The target is a tetratricopeptide repeat protein from a Flavobacteriales bacterium, and the sequence used here may be only one domain of it. Repeats of this family are built from paired helices and often serve as docking surfaces for other proteins.

Target sequence: MRKLAMILLLGACSGAPEGDLCERHFEPYPDLIGQRVRTEQNAALLDAMEPYAEGDFAEAAKALQPYVDRHPREVEARFHLAVSLLGSGQPYDAELQLDFVEQDPRRVFRDETEWYSLLCLVCSGQRDRAVAGAKELAGRKDHRYSGAAARLLKDLEGA

The site combines helix and loop. Helices supply the target's Q35, N42, E76, E112, Y116 and E136. Loops supply E27 through L32, then R36, V37, T39, R106 through F109, R140, D142, R144 and Y145. It is therefore a mixed surface: greasy patches around L32, V37 and V108, aromatic rings at Y29, Y116 and Y145, and charges of both signs.

The binder is a minibinder of 89 residues.

Starting binder sequence: MELNEEQQKLKKQIMDGVMKVVELAEKHPPPSKADLEYIVDVNVDDLVDDPEVQKVIKEDIMSTLKKLYKFHPDDDEKKKKKKKKKKKK

Predicted complex (target, then binder):
């Protein structure tokens, strides 16, 4: 199972135990980039996104990193890099990329950034911070991930 | 401004792609206005070089999206108030 292999990699690097909660609550953000009409100018990005569309997040992170390095203000590419890093067991690197997305003055992907940053805490074993973050998000009525945060909080508190 | 026949075809192609993006994001309510503006910007910029034509196409597409969808509310003010109260120092 790809998720089990991803969890093992996370555990080896981050010290987090095999995270049933990380695997249970991680759902990749949809590939919005793949919907673009292919051009000569975007071909490199669309190619880098192919592993993402297939759910191969380790390969996606490997392919997307050089693109994001050359195009640091393309916030959508950076966001999908962050999701790929998280999905391949690299929650600290994912959180760093999400911080960069959050700093973008266009304020795009704000609810998504908050949710995936919370998942970074879960997937790196930072339970107390994850509980606090889940409570905060679950209390925001208009947040796109408030329902997901409430479900995560229930699991974190050990039902 | 009037778009020529080729530019109208590009606009339609871009609008079709944007609609597919909105459908993919449907797991949650439609993207915020800021998210939609970004998605439209990158799709137009991919296909159109002339800044004046870019502007017209972006405006036309956003006008159509306003008619078809209600934008997700921007809750930035609520987050600012919450952040300040939740800051532990």
């Amino acid at each position: 199972m790809r998720k089990l292999a991803m969890i093992l990699l996370l555990g080896a690097c981050s010290g987090a135990p095999e995270g049933d909660l990380c695997e249970r609550h991680f759902e990749p953000y949809p590939d919005l980039i793949g919907q673009r009409v292919r051009t000569e100018q975007n071909a490199a990005l669309l190619d880098a996104m192919e592993p993402y569309a297939e759910g191969d997040f380790a390969e996606a992170a490997k392919a997307l990193q050089p693109y994001v390095d050359r195009h640091p203000r393309e916030v959508e590419a950076r966001f999908h890099l962050a999701v790929s890093l998280l999905g391949s067991g690299q929650p600290y690197d994912a959180e760093l990329q999400l911080d960069f997305v959050e700093q973008d003055p266009r304020r795009v992907f704000r609810d998504e950034t908050e949710w995936y940053s919370l998942l970074c805490l879960v997937c790196s074993g930072q339970r107390d911070r994850a509980v606090a973050g889940a409570k905060e998000l679950a209390g925001r009525k208009d947040h796109r991930y408030s329902g997901a945060a409430a479900r995560l909080l229930k699991d974190l508190e050990g039902a | 401004m009037e778009l020529n026949e080729e530019q109208q075809k590009l606009k339609k192609q871009i609008m079709d792609g944007v609609m597919k993006v909105v459908e993919l994001a449907e797991k949650h309510p439609p993207p915020s206005k800021a998210d939609l503006e970004y998605i439209v910007d990158v799709n137009v910029d991919d296909l159109v070089d002339d800044p004046e034509v870019q502007k017209v196409i972006k405006e036309d597409i956003m006008s159509t999206l306003k008619k078809l969808y209600k934008f997700h509310p921007d809750d930035d003010e609520k987050k600012k108030k919450k952040k300040k109260k939740k800051k532990k120092k």

All the structures and binding outcomes below were calculated; none was measured in a laboratory.

In the starting model, the binder's helix 1 ran along the target's L32, Q35 and V37, with V21 and L24 among its contacts. Helix 2 covered the rest: Y38 lay against V75, E76, R106 and V108, while D46 formed a salt bridge with R36. The binder's D35 sat near the target's E112, a pairing of like charges. Each candidate below is compared with the current lead, which at first was this starting design.

The first candidate carried L24F+K80I, one substitution in helix 1 and one in helix 4. The interaction between the target and the L24F+K80I variant was predicted to suffer. L24 had packed on the target's Q35; F24 packed on P30 instead, in a shifted pose. K80 had been near R107, a like charge, and I80 made no steady contact. Y38 and D46 also lost hydrogen bonds. The larger aromatic ring may have fitted poorly beside Q35, but the two changes came together and cannot be separated. The starting design stayed in the lead.

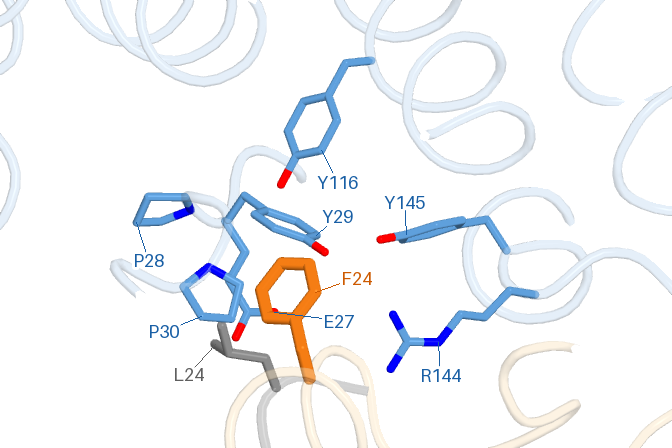
L24F in close-up, with the old side chain in gray, the new one in orange and the target's E27, P28, Y29, P30, Y116, R144 and Y145 in blue. Here and below, any dashes link polar atoms that lie close in one sampled model; the text goes by what most predictions agree on, which may be fewer bonds.

Next came Y38R+D46P, both in helix 2. The Y38R+D46P variant should, by prediction, bind the target less tightly than the current lead. Before the change, Y38 used its side chain to hydrogen-bond to the backbone of V75 and packed on its neighbors, while D46 held R36 and N42. Afterward the model gave no placement reliable enough to read contacts from. One plausible reason is that proline cannot supply the charge that paired with R36, though R38 may share the blame. The lead did not change.

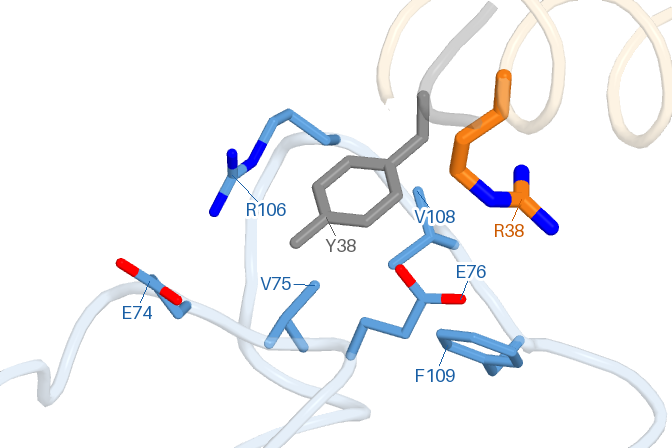
Y38R in close-up, with the target's E74, V75, E76, R106, V108 and F109.

A34Q+I39A followed, again in helix 2. Here is the predicted call for A34Q+I39A: binding is down. Both original residues made only slight contact, A34 with V108 and I39 with L32. Q34 brushed R106, R107 and V108, and A39 grazed R36 and E76. Elsewhere, D46 lost its salt bridge with R36 and its packing on N42, while new salt bridges formed from D75 to R110 and from K78 to D111. The loss at R36 may have outweighed those gains. The starting design was kept.

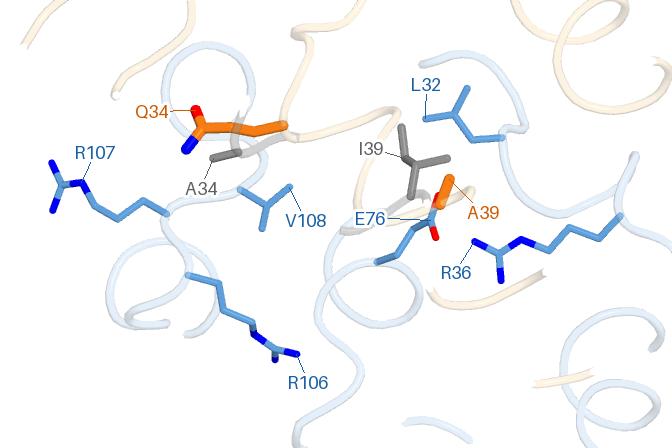
A34Q and I39A in close-up, with the target's L32, R36, E76, R106, R107 and V108.

P29V altered the loop just after helix 1. Carrying P29V, the complex with the target was predicted to be far more stable than the current lead. P29 had only grazed R144, whereas V29 packed on E112, R144 and Y145. The pose moved, bringing L24 onto P30 and A25 onto L32, at the cost of some packing by K20, D46 and L47. A likely reason is that valine offered a nonpolar surface to Y145 where proline had offered little. P29V was carried forward as the new lead.

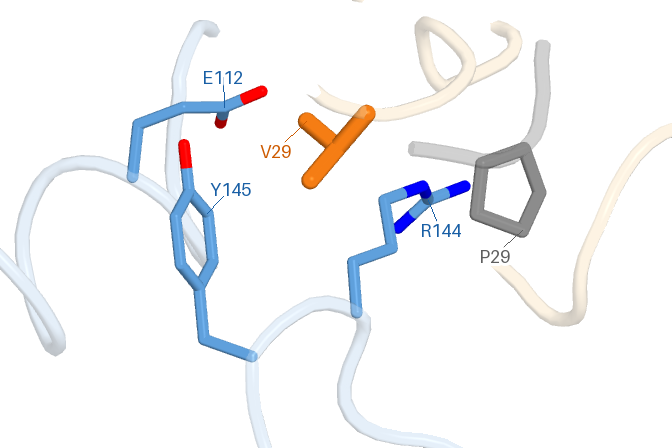
P29V in close-up, with the target's E112, R144 and Y145.

Q13H tested a position in helix 1. Note: Q13H was expected to weaken the complex with the target. Q13 touched V37 lightly; H13 packed on it more fully, and L47 gained packing on T39. By contacts alone this looks like an improvement, so they do not explain the result. The P29V design remained the lead.

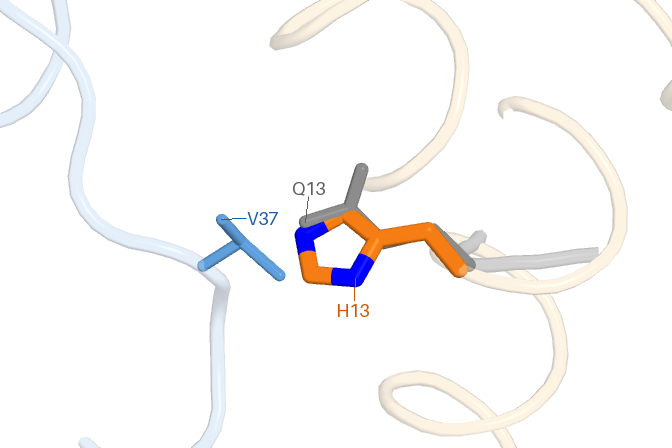
Q13H in close-up, with the target's V37.

L24A+D75K paired a helix 1 substitution with one in helix 4. L24A+D75K / the target: strongly unfavorable, as predicted. In the new lead, L24 packed on P30, L32 and Q35; A24 merely grazed P30. K75 came lightly near D142, where D75 had made no steady contact. K20, D35 and L47 gained contacts, including a salt bridge from D35 to R144, but A25 came away from L32. Alanine's small side chain probably left the L32 patch poorly covered, though D75K could also have contributed. The lead was unchanged.

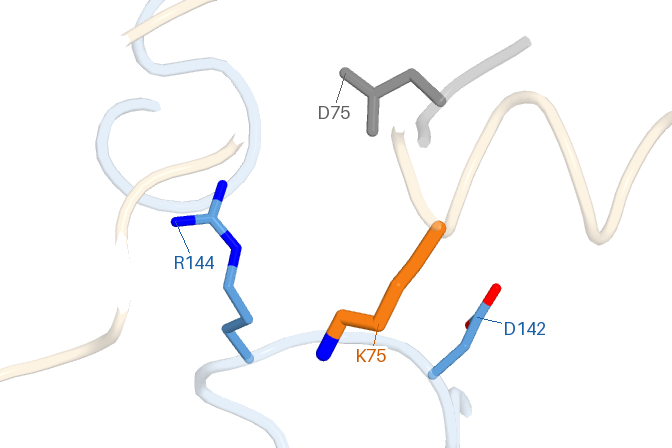
D75K in close-up, with the target's D142 and R144.

Y38V returned to the middle of helix 2, this time alone. The interaction between the target and the Y38V variant was predicted to suffer badly. Y38 had hydrogen-bonded through its side chain to the backbone of V75 and E76 and packed on V75, E76, R106 and V108. With V38 the model offered no dependable pose. Valine is shorter and cannot make those hydrogen bonds, which may be the reason. The lead kept Y38.

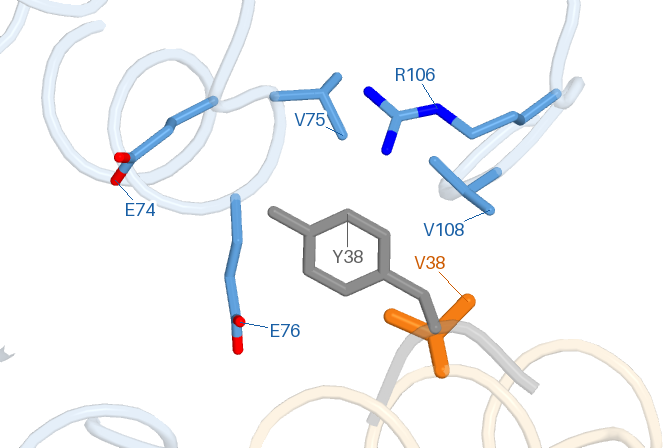
Y38V in close-up, with the target's E74, V75, E76, R106 and V108.

K20F+L24M placed two substitutions on helix 1. The K20F+L24M variant should, by prediction, bind the target far less tightly than the current lead. K20 had no steady contact, while L24 packed on P30, L32 and Q35. The model did not settle on a trustworthy arrangement for F20 or M24, so there are no contacts to explain the drop or to divide it between them. Neither was kept.

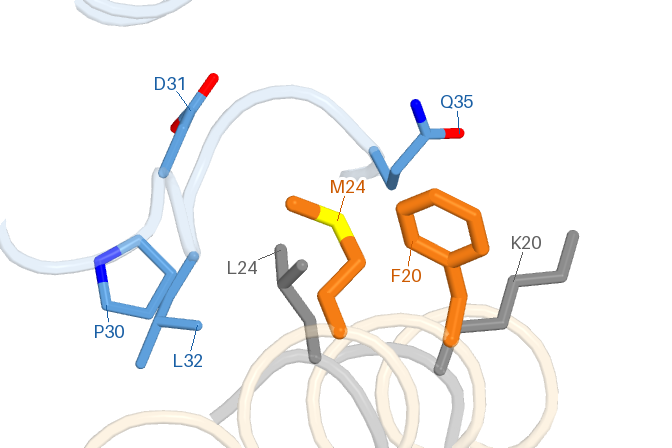
L24M and K20F in close-up, with the target's P30, D31, L32 and Q35.

L24I examined the same helix 1 position by itself. Here is the predicted call for L24I: binding is about flat. I24 packed on P30, L32 and Q35, just as L24 had. The two side chains are similar in size and equally nonpolar, which probably explains the tie. The lead retained L24.

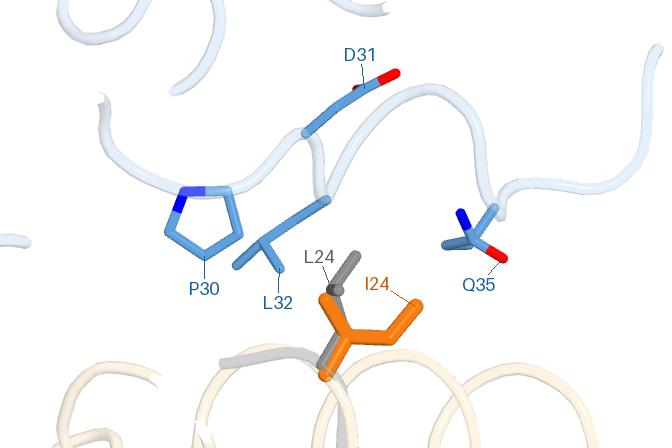
L24I in close-up, with the target's P30, D31, L32 and Q35.

A25S+D75K combined helix 1 with helix 4. Carrying A25S+D75K, the complex with the target was predicted to be far less stable than the current lead. A25 had packed on L32; S25 only skimmed P30 and L32. K75 packed on D142, and D35 gained a salt bridge with R144. The pose shifted, though, with L24 leaving L32 and H28 leaving Y145. A polar serine may suit the greasy L32 less well than alanine, but D75K was present too. The lead stood.

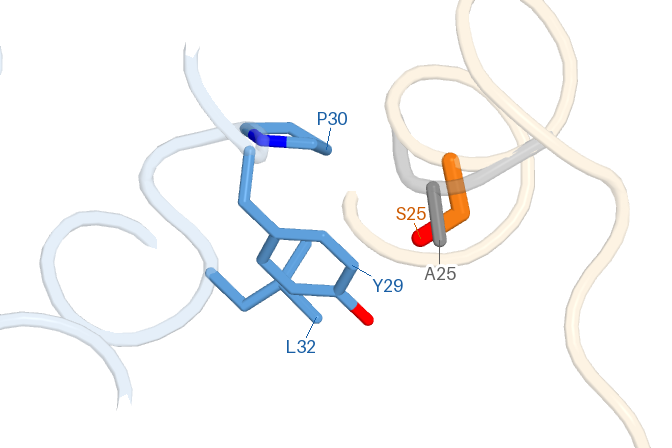
A25S in close-up, with the target's Y29, P30 and L32.

D35Q+Y38M changed two helix 2 residues together. Note: D35Q+Y38M was expected to strengthen the complex with the target. D35 had hydrogen-bonded to the backbone of F109 and sat near E112, a like charge. Q35 hydrogen-bonded to the backbone of V108 and to E112 itself. M38 gave up Y38's hydrogen bonds to V75 and E76 but packed on E76, V108 and F109. Removing the charge clash with E112 is a reasonable explanation, although the pose also shifted and the pair was never split. Both substitutions joined P29V in the new lead.

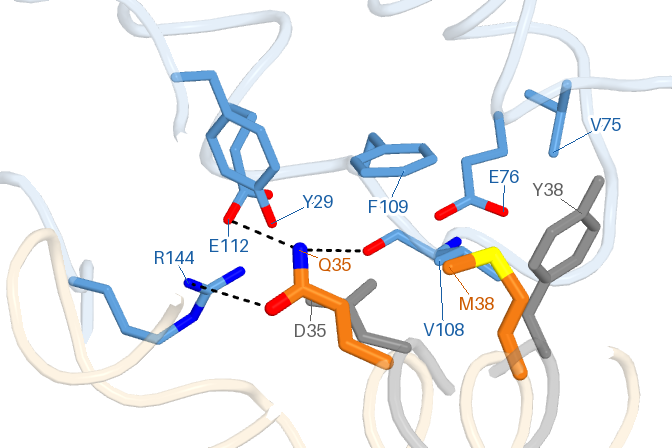
Y38M and D35Q in close-up, with the target's Y29, V75, E76, V108, F109, E112 and R144.

K89D reversed a charge at the binder's last residue. K89D / the target: essentially no effect, as predicted. K89 had come only lightly near E136 and R140, and D89 made no steady contact. So slight a contact probably contributed little. K89 was retained.

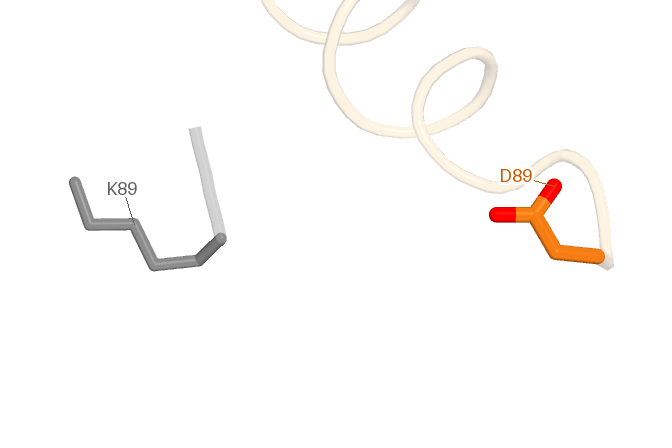
K89D in close-up, with no target residue close enough to be drawn.

H28D+L47V joined the end of helix 1 with helix 2. The interaction between the target and the H28D+L47V variant was predicted to suffer greatly. H28 had packed on E27, Y29, P30 and Y145 and hydrogen-bonded to Y116 and Y145; D28 held none of these steadily. V47 still packed on V37, as L47 had. The pose shifted, and new packing by Q13, A34 and D46 did not make up the difference. Aspartate lacks histidine's aromatic ring, a probable cause, though L47V cannot be cleared. The lead was unchanged.

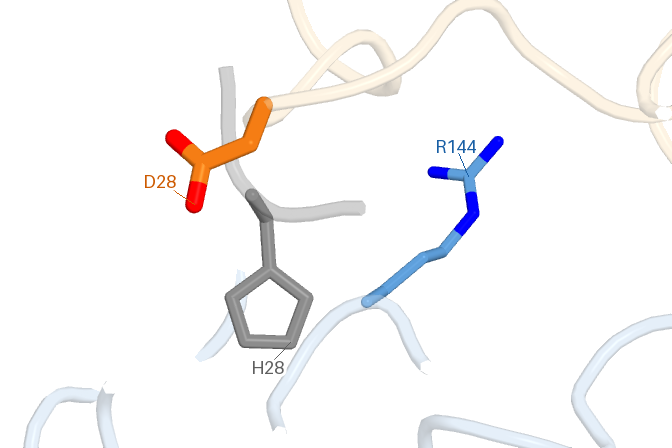
H28D in close-up, with the target's R144.

H28W tested that helix 1 position alone. The H28W variant should, by prediction, bind the target less tightly than the current lead. W28 kept its packing on E27 but lost the contacts with Y29, P30 and Y145 and both hydrogen bonds. H72 gained packing on R144. Tryptophan is aromatic but bulkier, and may not have fitted histidine's place among the tyrosines. H28 stayed.

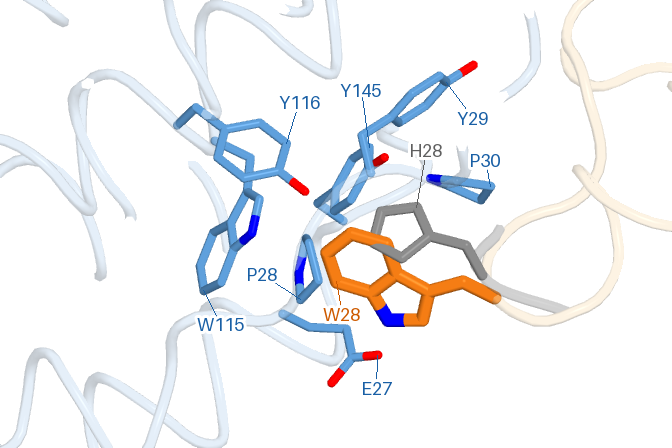
H28W in close-up, with the target's E27, P28, Y29, P30, W115, Y116 and Y145.

L10K put a charge near the start of helix 1. Here is the predicted call for L10K: binding is about flat. Neither L10 nor K10 made steady contact with the target, which fits the small effect. L10 was left in place.

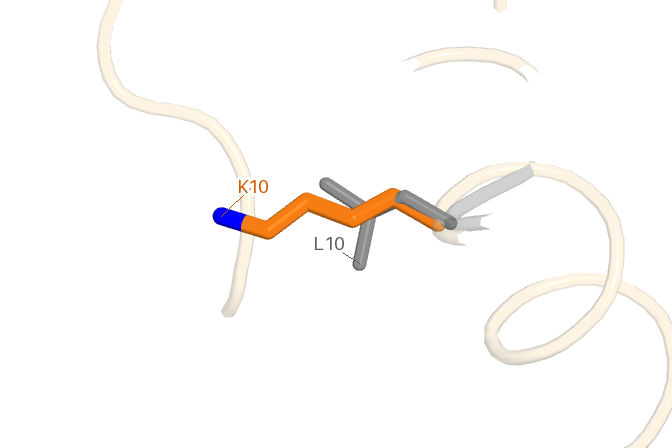
L10K in close-up, with no target residue close enough to be drawn.

D46W came last, in helix 2. Carrying D46W, the complex with the target was predicted to be far less stable than the current lead. D46 had formed a salt bridge with R36 and a hydrogen bond to N42; W46 packed on both but made neither bond. Q13, N43 and L47 gained packing, while A25 and V42 lost theirs. Losing the negative charge opposite R36 is the likeliest reason. D46 was kept.

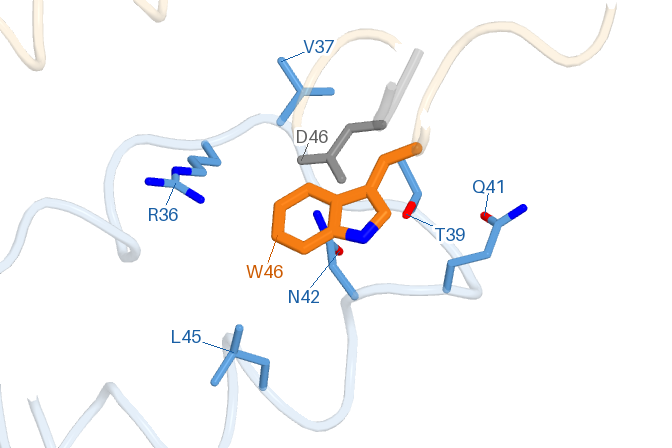
D46W in close-up, with the target's R36, V37, T39, Q41, N42 and L45.

The best design overall is therefore the start plus P29V, D35Q and Y38M, and it was predicted to bind far better than the start.

Final binder sequence: MELNEEQQKLKKQIMDGVMKVVELAEKHVPPSKAQLEMIVDVNVDDLVDDPEVQKVIKEDIMSTLKKLYKFHPDDDEKKKKKKKKKKKK

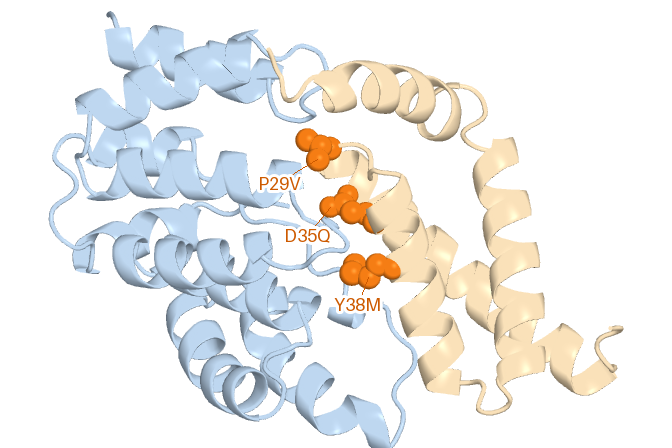
The whole final complex, with the target in pale blue, the binder in pale orange and the side chains that differ from the start as orange spheres.

What does this target want from a binder? Along helix 1, the predictions favor a mid-sized aliphatic residue at position 24, against P30, L32 and Q35. Leucine and isoleucine served equally well, while alanine, phenylalanine and methionine appeared only in weaker pairs. Small, nonpolar A25 suits L32, with the doubt that serine was tried only beside D75K. At position 28, histidine is favored for reaching Y116 and Y145; tryptophan fell short alone, and aspartate did so in a pair. Valine at position 29 has the clearest support, packing on Y145.

On helix 2, position 46 should carry a negative charge for R36. Near E112, an uncharged glutamine at position 35 looks better than aspartate, and methionine at position 38 suits E76, V108 and F109, but those two were tested only together. Avoid valine at position 38, and be wary of D75K, which was present in two much weaker pairs. Positions 10 and 89 appear tolerant. Q13H is a useful caution: more packing does not always bring a better prediction.